Researcher: The target is addiction module toxin RelE, from an unclassified Pedobacter.

Target sequence: MFVLKPTNQFNKDVRLMKKHSTKNADFIKDFLFKLEIDGAVGIEKKYRPHKLIGNYNNNWEAHIKPDLLIIWFEVTEEREKILLRVGTHSDLF

Starting nanobody, numbered sequentially: QVQLVESGGGLVQAGGSLRLSCAASRRVRDALIRAWFRQAPGKEREFVAKINVLFDDTTYGDSVKGRFTISRDNAEYLVYLQMDSLKPEDTAVYYCAATKLLRPLNRAEGFSYWGQGTQVTVSS

In silico complex, binder last:
Amino acid sequence: MFVLKPTNQFNKDVRLMKKHSTKNADFIKDFLFKLEIDGAVGIEKKYRPHKLIGNYNNNWEAHIKPDLLIIWFEVTEEREKILLRVGTHSDLF
Amino acid sequence: QVQLVESGGGLVQAGGSLRLSCAASRRVRDALIRAWFRQAPGKEREFVAKINVLFDDTTYGDSVKGRFTISRDNAEYLVYLQMDSLKPEDTAVYYCAATKLLRPLNRAEGFSYWGQGTQVTVSS
Repeated sequence: MFVLKPTNQFNKDVRLMKKHSTKNADFIKDFLFKLEIDGAVGIEKKYRPHKLIGNYNNNWEAHIKPDLLIIWFEVTEEREKILLRVGTHSDLF
Repeated sequence: QVQLVESGGGLVQAGGSLRLSCAASRRVRDALIRAWFRQAPGKEREFVAKINVLFDDTTYGDSVKGRFTISRDNAEYLVYLQMDSLKPEDTAVYYCAATKLLRPLNRAEGFSYWGQGTQVTVSS
């Protein structure tokens, strides 16, 4: 099991997504359930999990849907994941 | 430091209402689930209500559904329990609780952070 720690920005991203698409909010919730249990290593290949480089150095990204992205940071010593961002490509980039 | 603090308990007549509040310190402000439990004398802690602070989903124990409402304010650090149509059977110490897990069981073992409790007494 992993502890998920949302940032203030992640909370805002989720609230915005819930207002615009309850279906996408449900997809995010289901992904977070899997991330809590299985961690980044246990995430299925269809989500295309990978590490980011550059401004998001050592952060992970996955595609919940083709245009629904989630970004988090791995805190390996504590089995923690800091939830950074979630949204469409245009929301995040 | 105190992590969760309940307030608003007291004595009320049957049919009355109370509103409990729970404040969270900085250490537990990232908790994903905030909840209320209660414990009557000689009984185990009973799940009352929980709220998911990311998605605002709520869940209620069967004995309080329709009478109690869990909510939170815009600051995200206060959680409330509005208790309406109170019965003598609602008499208990009410605890607020929190966990950093998204899917805790609706049992005390699923929660890592606890307040000290506030007494609610419902008289006939």

Modeller: All structures and binding effects here are computed, not measured.

Researcher: With L54W and F55Q in CDR2, would the binder hold the target more firmly?

Modeller: No, far less firmly, by prediction. Originally, binder Leu54 packs against target Pro6 and Asn11, while Phe55 nestles among the target's helical Val14, Ala25, Ile28, Lys29 and Leu32, its backbone hydrogen-bonding to Lys18. The mutant has no reliable binding pose. Extra bulk at 54 or a polar group at 55 could be responsible.

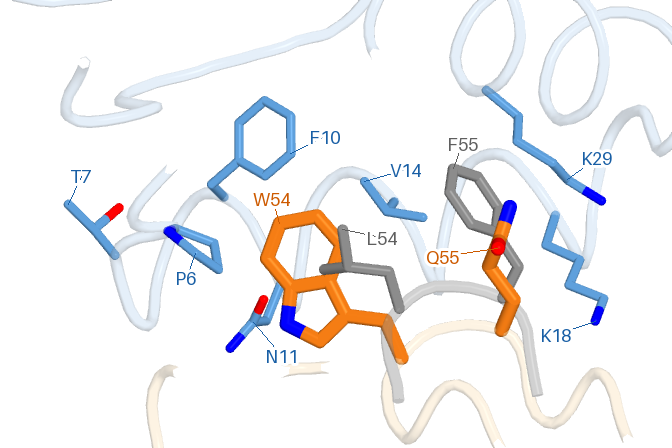
L54W and F55Q overlaid on the earlier pose near target Pro6, Asn11 and Val14, with old side chains gray, new ones orange and target residues blue. Only one of the repeated predictions is pictured each time, with dashes for its possible hydrogen bonds; the text goes by what most predictions agree on, which may be fewer bonds.

Researcher: How does L101R in CDR3 change affinity?

Modeller: It probably raises it. Leu101 lies against target Met1 and Glu36. Arginine keeps both contacts and adds a salt bridge to Glu36, plausibly because its long stem can pack like leucine while its tip supplies a positive charge. This mutant becomes the working design.

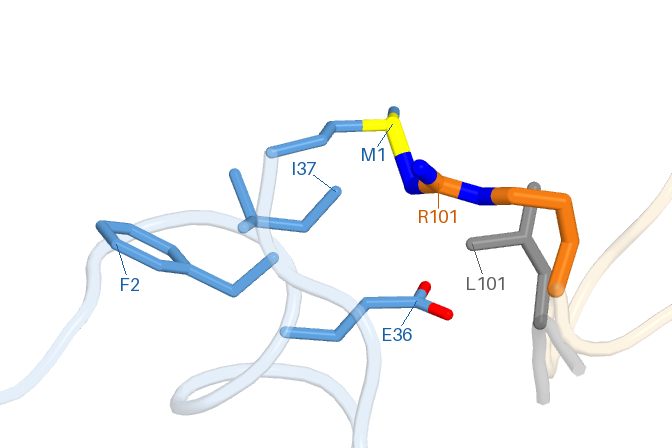
L101R beside target Met1 and Glu36.

Researcher: Is L54Y a gain or a loss for binding?

Modeller: A large predicted loss. In the working design, Leu54 rests against target Asn11, Val14 and Arg15; with tyrosine, no dependable pose emerges. That helical surface may accommodate a compact aliphatic group more easily than a broad, rigid ring.

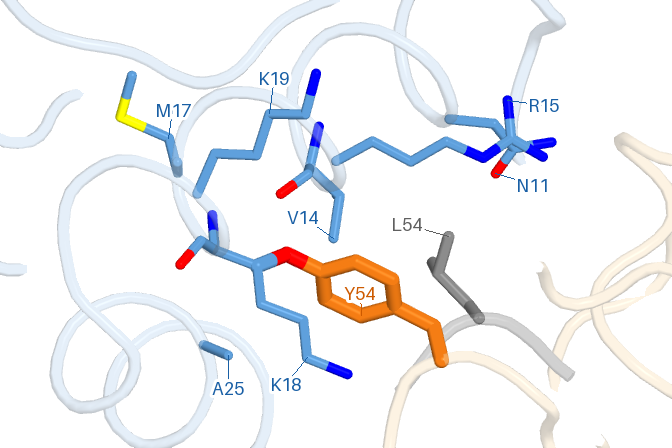
L54Y near target Asn11, Val14 and Arg15.

Researcher: Would L102P in CDR3 give a firmer hold?

Modeller: No, a much weaker one is expected. Leu102 packs against target Leu32, Phe33 and Glu36, and its backbone hydrogen-bonds to Glu36. The proline mutant cannot be placed with confidence. Proline has less reach, lacks a backbone NH and restricts the loop, so it could disturb both packing and hydrogen bonding.

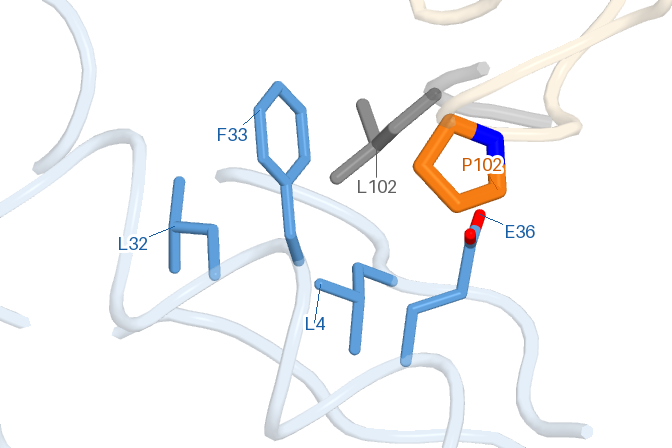
L102P overlaid on the earlier pose, near target Leu32, Phe33 and Glu36.

Researcher: What does F55Y do to affinity?

Modeller: It lowers predicted affinity sharply. Phe55 here contacts target Val14, Lys29 and Leu32, with its backbone bond to Lys18. Tyrosine adds only a hydroxyl, yet leaves no convincing pose. I infer a snug, largely nonpolar site with neither room nor a partner for that group.

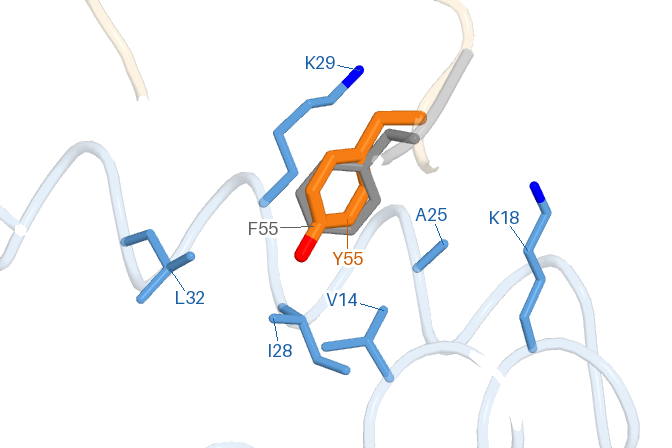
F55Y among target Val14, Lys18, Lys29 and Leu32.

Researcher: Are F55D and L102Y together a gain or a loss?

Modeller: A heavy loss in the model, with no trustworthy pose. Aspartate puts a charge where the binder's ring meets target Val14 and Leu32, and tyrosine enlarges the side chain facing target Phe33. Either could spoil the hydrophobic packing, and this pair cannot tell them apart.

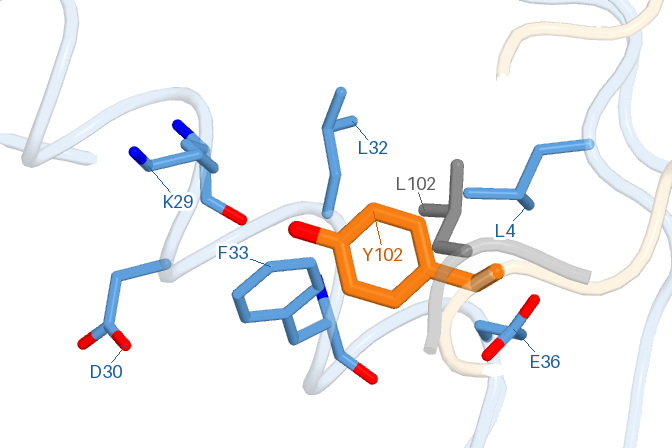
L102Y overlaid on the earlier pose, near target Leu32, Phe33 and Glu36.

Researcher: With G110D in CDR3, would the binder hold on more firmly?

Modeller: Yes, the prediction is for a firmer hold. Neither glycine nor aspartate makes lasting contact with the target. Elsewhere, the backbone hydrogen bond to target Lys18 shifts from binder Phe55 to Leu54. An effect on loop shape or overall charge is possible, but the contacts don't explain the gain. Asp110 joins Arg101 in the working design.

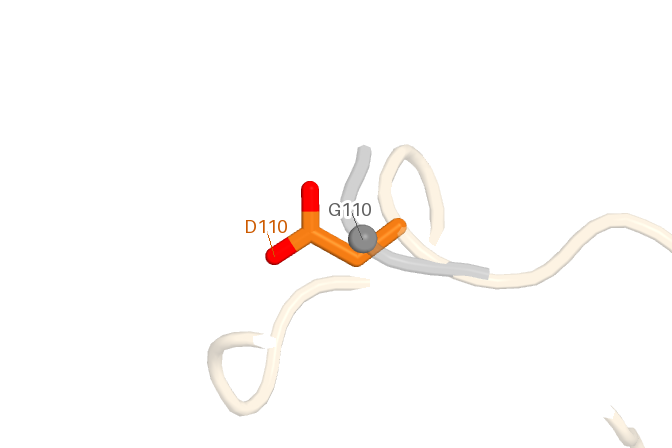
G110D, with no target residue near enough to draw.

Researcher: How does L102G affect affinity?

Modeller: It is predicted to fall steeply, and no credible pose remains. Glycine could still offer a backbone hydrogen bond to target Glu36, but has no side chain to cover target Leu32 and Phe33. Together with proline, this suggests that leucine's packing matters, although glycine may also loosen the loop.

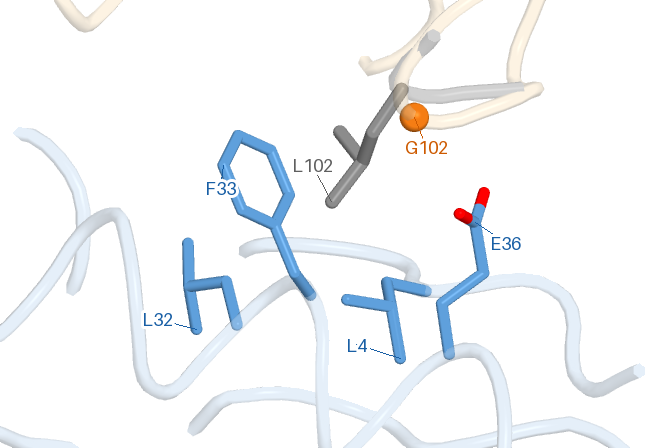
L102G overlaid on the earlier pose, near target Leu32, Phe33 and Glu36.

Researcher: Do L54I and the CDR3 replacement P104V amount to a gain or a loss?

Modeller: A computed gain, and both enter the working design. Leu54 contacts target Asn11, Val14 and Arg15, whereas isoleucine settles against Pro6 and Val14, a more hydrophobic pairing. Position 104 has no persistent target contact either way.

The backbone bond to target Lys18 returns from position 54 to Phe55. Binder Asp30 gains a salt bridge to target Lys5, and Arg103 a backbone hydrogen bond to Glu36. Binder Asp56 loses its salt bridge to Lys18, but like-charge encounters also disappear, between binder Arg72 and Lys18 and between binder Lys100 and Lys5. The interface seems to resettle, and neither replacement can take sole credit.

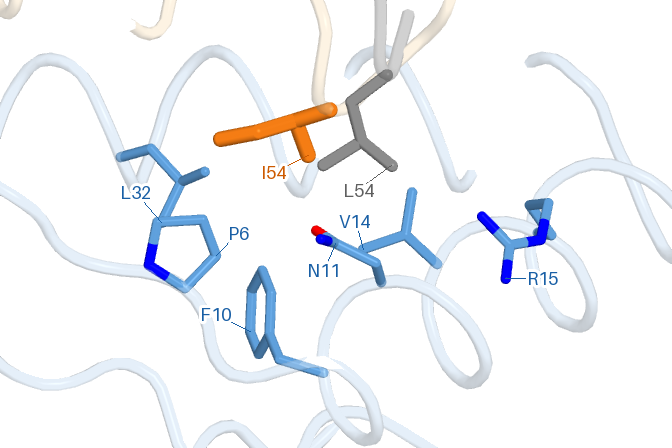
L54I near target Pro6, Asn11, Val14 and Arg15.

Researcher: Would F55Q by itself tighten the hold?

Modeller: No, the modelled hold is far weaker. Phe55 packs among target Val14, Ala25, Ile28, Lys29 and Leu32, and with glutamine the pose becomes unreliable. A flexible, polar amide is presumably a poor substitute for a ring in this hydrophobic site. So the earlier L54W and F55Q mutant might have suffered even without its tryptophan.

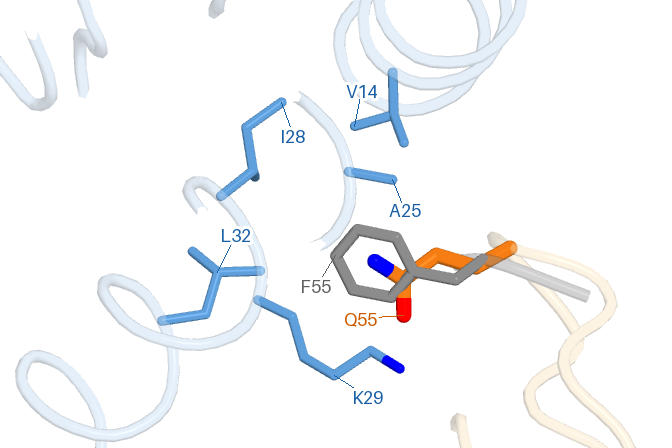
F55Q overlaid on the earlier pose, among target Val14, Ala25, Ile28 and Leu32.

Researcher: How do L102K and R103H change affinity?

Modeller: They greatly reduce it, according to the prediction. Binder Leu102 covers target Leu32 and Phe33, Arg103 also leans on Phe33, and both backbones bond to Glu36. The mutant finds no assured pose. Lysine brings charge to a hydrophobic patch and histidine lacks arginine's reach, though their separate effects are unknown.

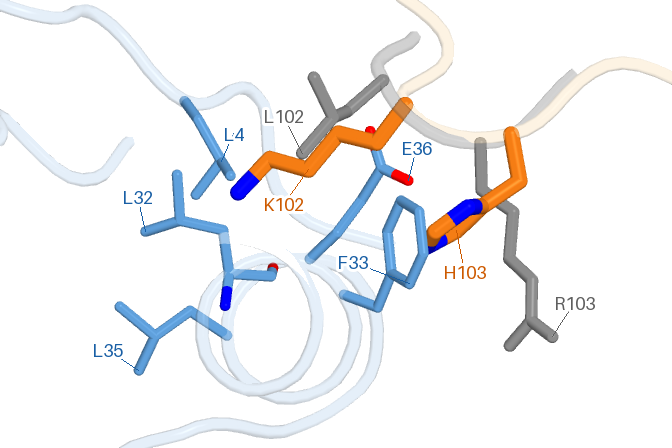
L102K and R103H overlaid on the earlier pose, near target Leu32, Phe33 and Glu36.

Researcher: Is I54L with R107G in CDR3 a gain or a loss?

Modeller: Seemingly a loss, as modelled. Position 54 keeps target Pro6 but trades Val14 for the polar Asn11. The salt bridge from binder Asp30 to target Lys5 disappears, while binder Glu76 gains one to Arg15. Position 107 has no stable target contact before or after. Poorer packing at 54 is plausible, but glycine could also alter CDR3.

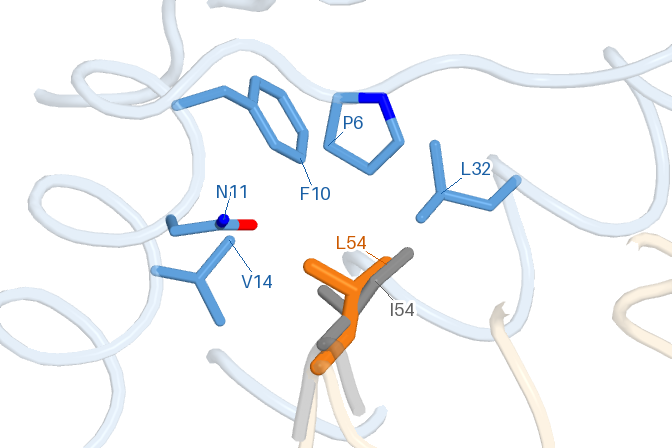
I54L near target Pro6, Asn11 and Val14.

Researcher: Would D57Q in CDR2, together with L102I, make the binder hold more firmly?

Modeller: No, much less firmly in the prediction, with no well-defined pose. Binder Asp57 forms a salt bridge with target Lys29, which neutral glutamine cannot reproduce. Isoleucine branches closer to the backbone than leucine and may fit target Leu32 and Phe33 differently. The pairing leaves open whether isoleucine alone would be tolerated.

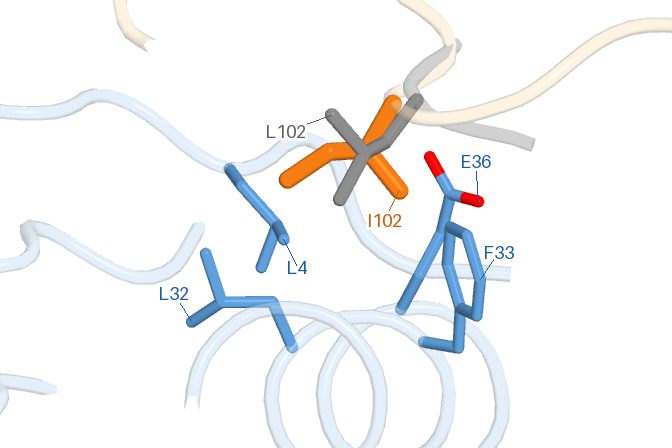
L102I overlaid on the earlier pose, near target Leu32, Phe33 and Glu36.

Researcher: What does R103T do to affinity?

Modeller: It probably lowers it. Threonine keeps the backbone hydrogen bond to target Glu36 and adds another hydrogen bond to that residue, but loses arginine's packing on Phe33. The new bond apparently does not make up for the lost packing or positive charge.

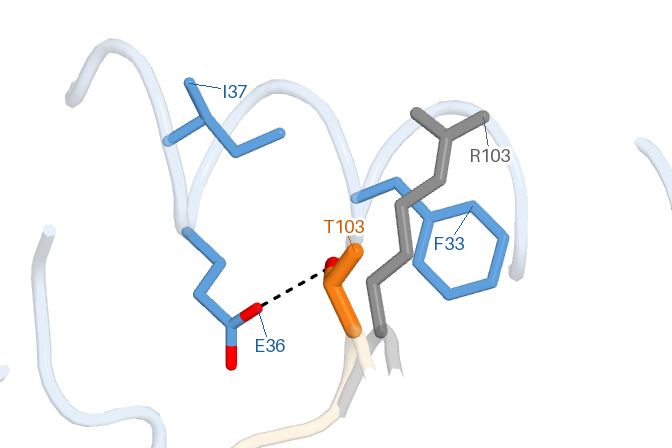
R103T beside target Phe33 and Glu36.

Researcher: Are I54L and R101L together a gain or a loss?

Modeller: A predicted loss. Leu54 keeps target Pro6 but loses Val14, and binder Asp30 again loses its bridge to Lys5. In the working design, Arg101 only grazes target Met1 and Glu36; leucine packs on Glu36 but offers no complementary charge. Either reversal may contribute, though both mutants carrying I54L give up the same contacts with Val14 and Lys5.

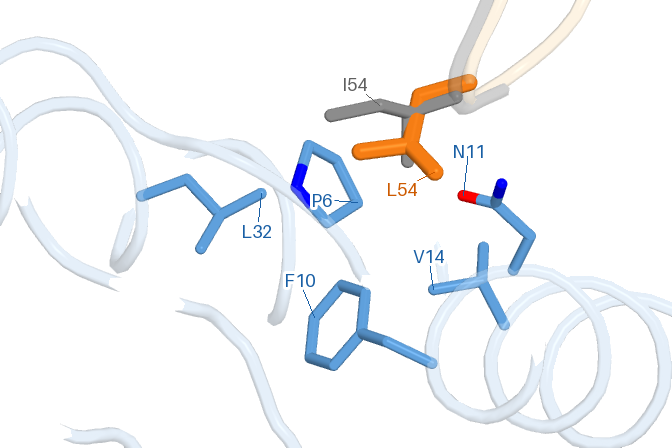
I54L near target Pro6 and Val14.

Researcher: Would D57Y with R101H strengthen the hold?

Modeller: No, it is expected to weaken greatly, and the binder has no reliable placement. Tyrosine removes the charge that pairs binder Asp57 with target Lys29, while histidine shortens and largely neutralizes a side chain that only brushes target Met1 and Glu36. I suspect the lost salt bridge, but neither replacement at 57 appears alone.

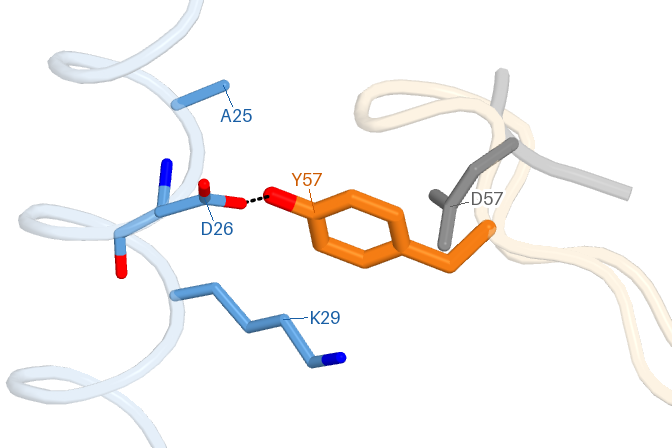
D57Y near target Ala25, Asp26 and Lys29.

Researcher: How does D30E in CDR1, combined with R103L, change affinity?

Modeller: Predicted affinity drops. Binder Glu30 preserves the salt bridge to target Lys5. Leu103 keeps the packing on Phe33 and the backbone bond to Glu36, and also reaches target Ile37, while binder Arg101 now packs on Met1. These contacts don't account for the drop. Like threonine, leucine removes a positive charge near Glu36, which may matter, but D30E could share the blame.

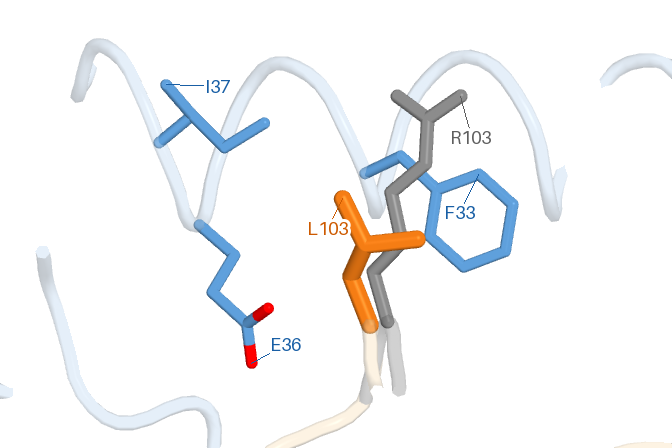
R103L beside target Phe33, Glu36 and Ile37.

Researcher: Which design is best overall?

Modeller: The working design carrying L54I, L101R, P104V and G110D. It has a confidently modelled interface and is predicted to bind far better than the starting nanobody.

Its sequence: QVQLVESGGGLVQAGGSLRLSCAASRRVRDALIRAWFRQAPGKEREFVAKINVIFDDTTYGDSVKGRFTISRDNAEYLVYLQMDSLKPEDTAVYYCAATKRLRVLNRAEDFSYWGQGTQVTVSS

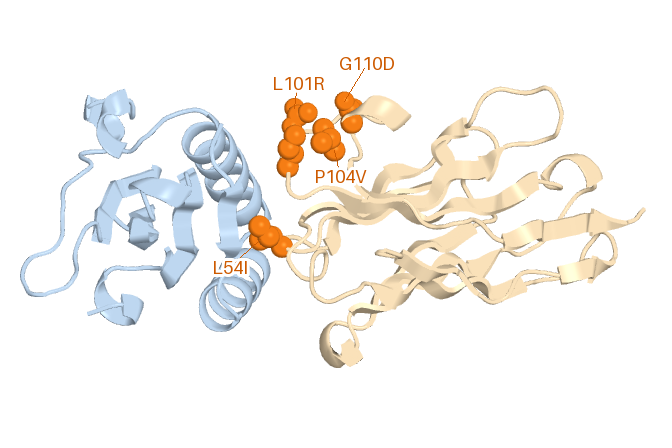
The final complex, with the target pale blue, the binder pale orange and side chains that differ from the start as orange spheres.

Researcher: What does this target want from a binder?

Modeller: The predictions favor hydrophobic anchors on its helices: phenylalanine at binder position 55, among target Val14, Ala25, Ile28, Lys29 and Leu32, and leucine at 102, against target Leu32 and Phe33. Their backbones hydrogen-bond to Lys18 and Glu36, respectively. Position 54 suits a compact aliphatic residue, apparently isoleucine, against target Pro6 and Val14, with the binder's own Leu32 also covering Pro6.

Around that core, they favor arginine at 101 and 103 near target Glu36, with Arg103 lying on Phe33. Binder Asp30 and Asp57 complement target Lys5 and Lys29, though neither is tested alone. Asp110 helps for unclear reasons, and Val104's own contribution is unresolved.

The predictions argue against large aromatics at 54, polar groups at 55 (even an added hydroxyl), proline or glycine at 102, and giving up Arg103 merely to add a hydrogen bond.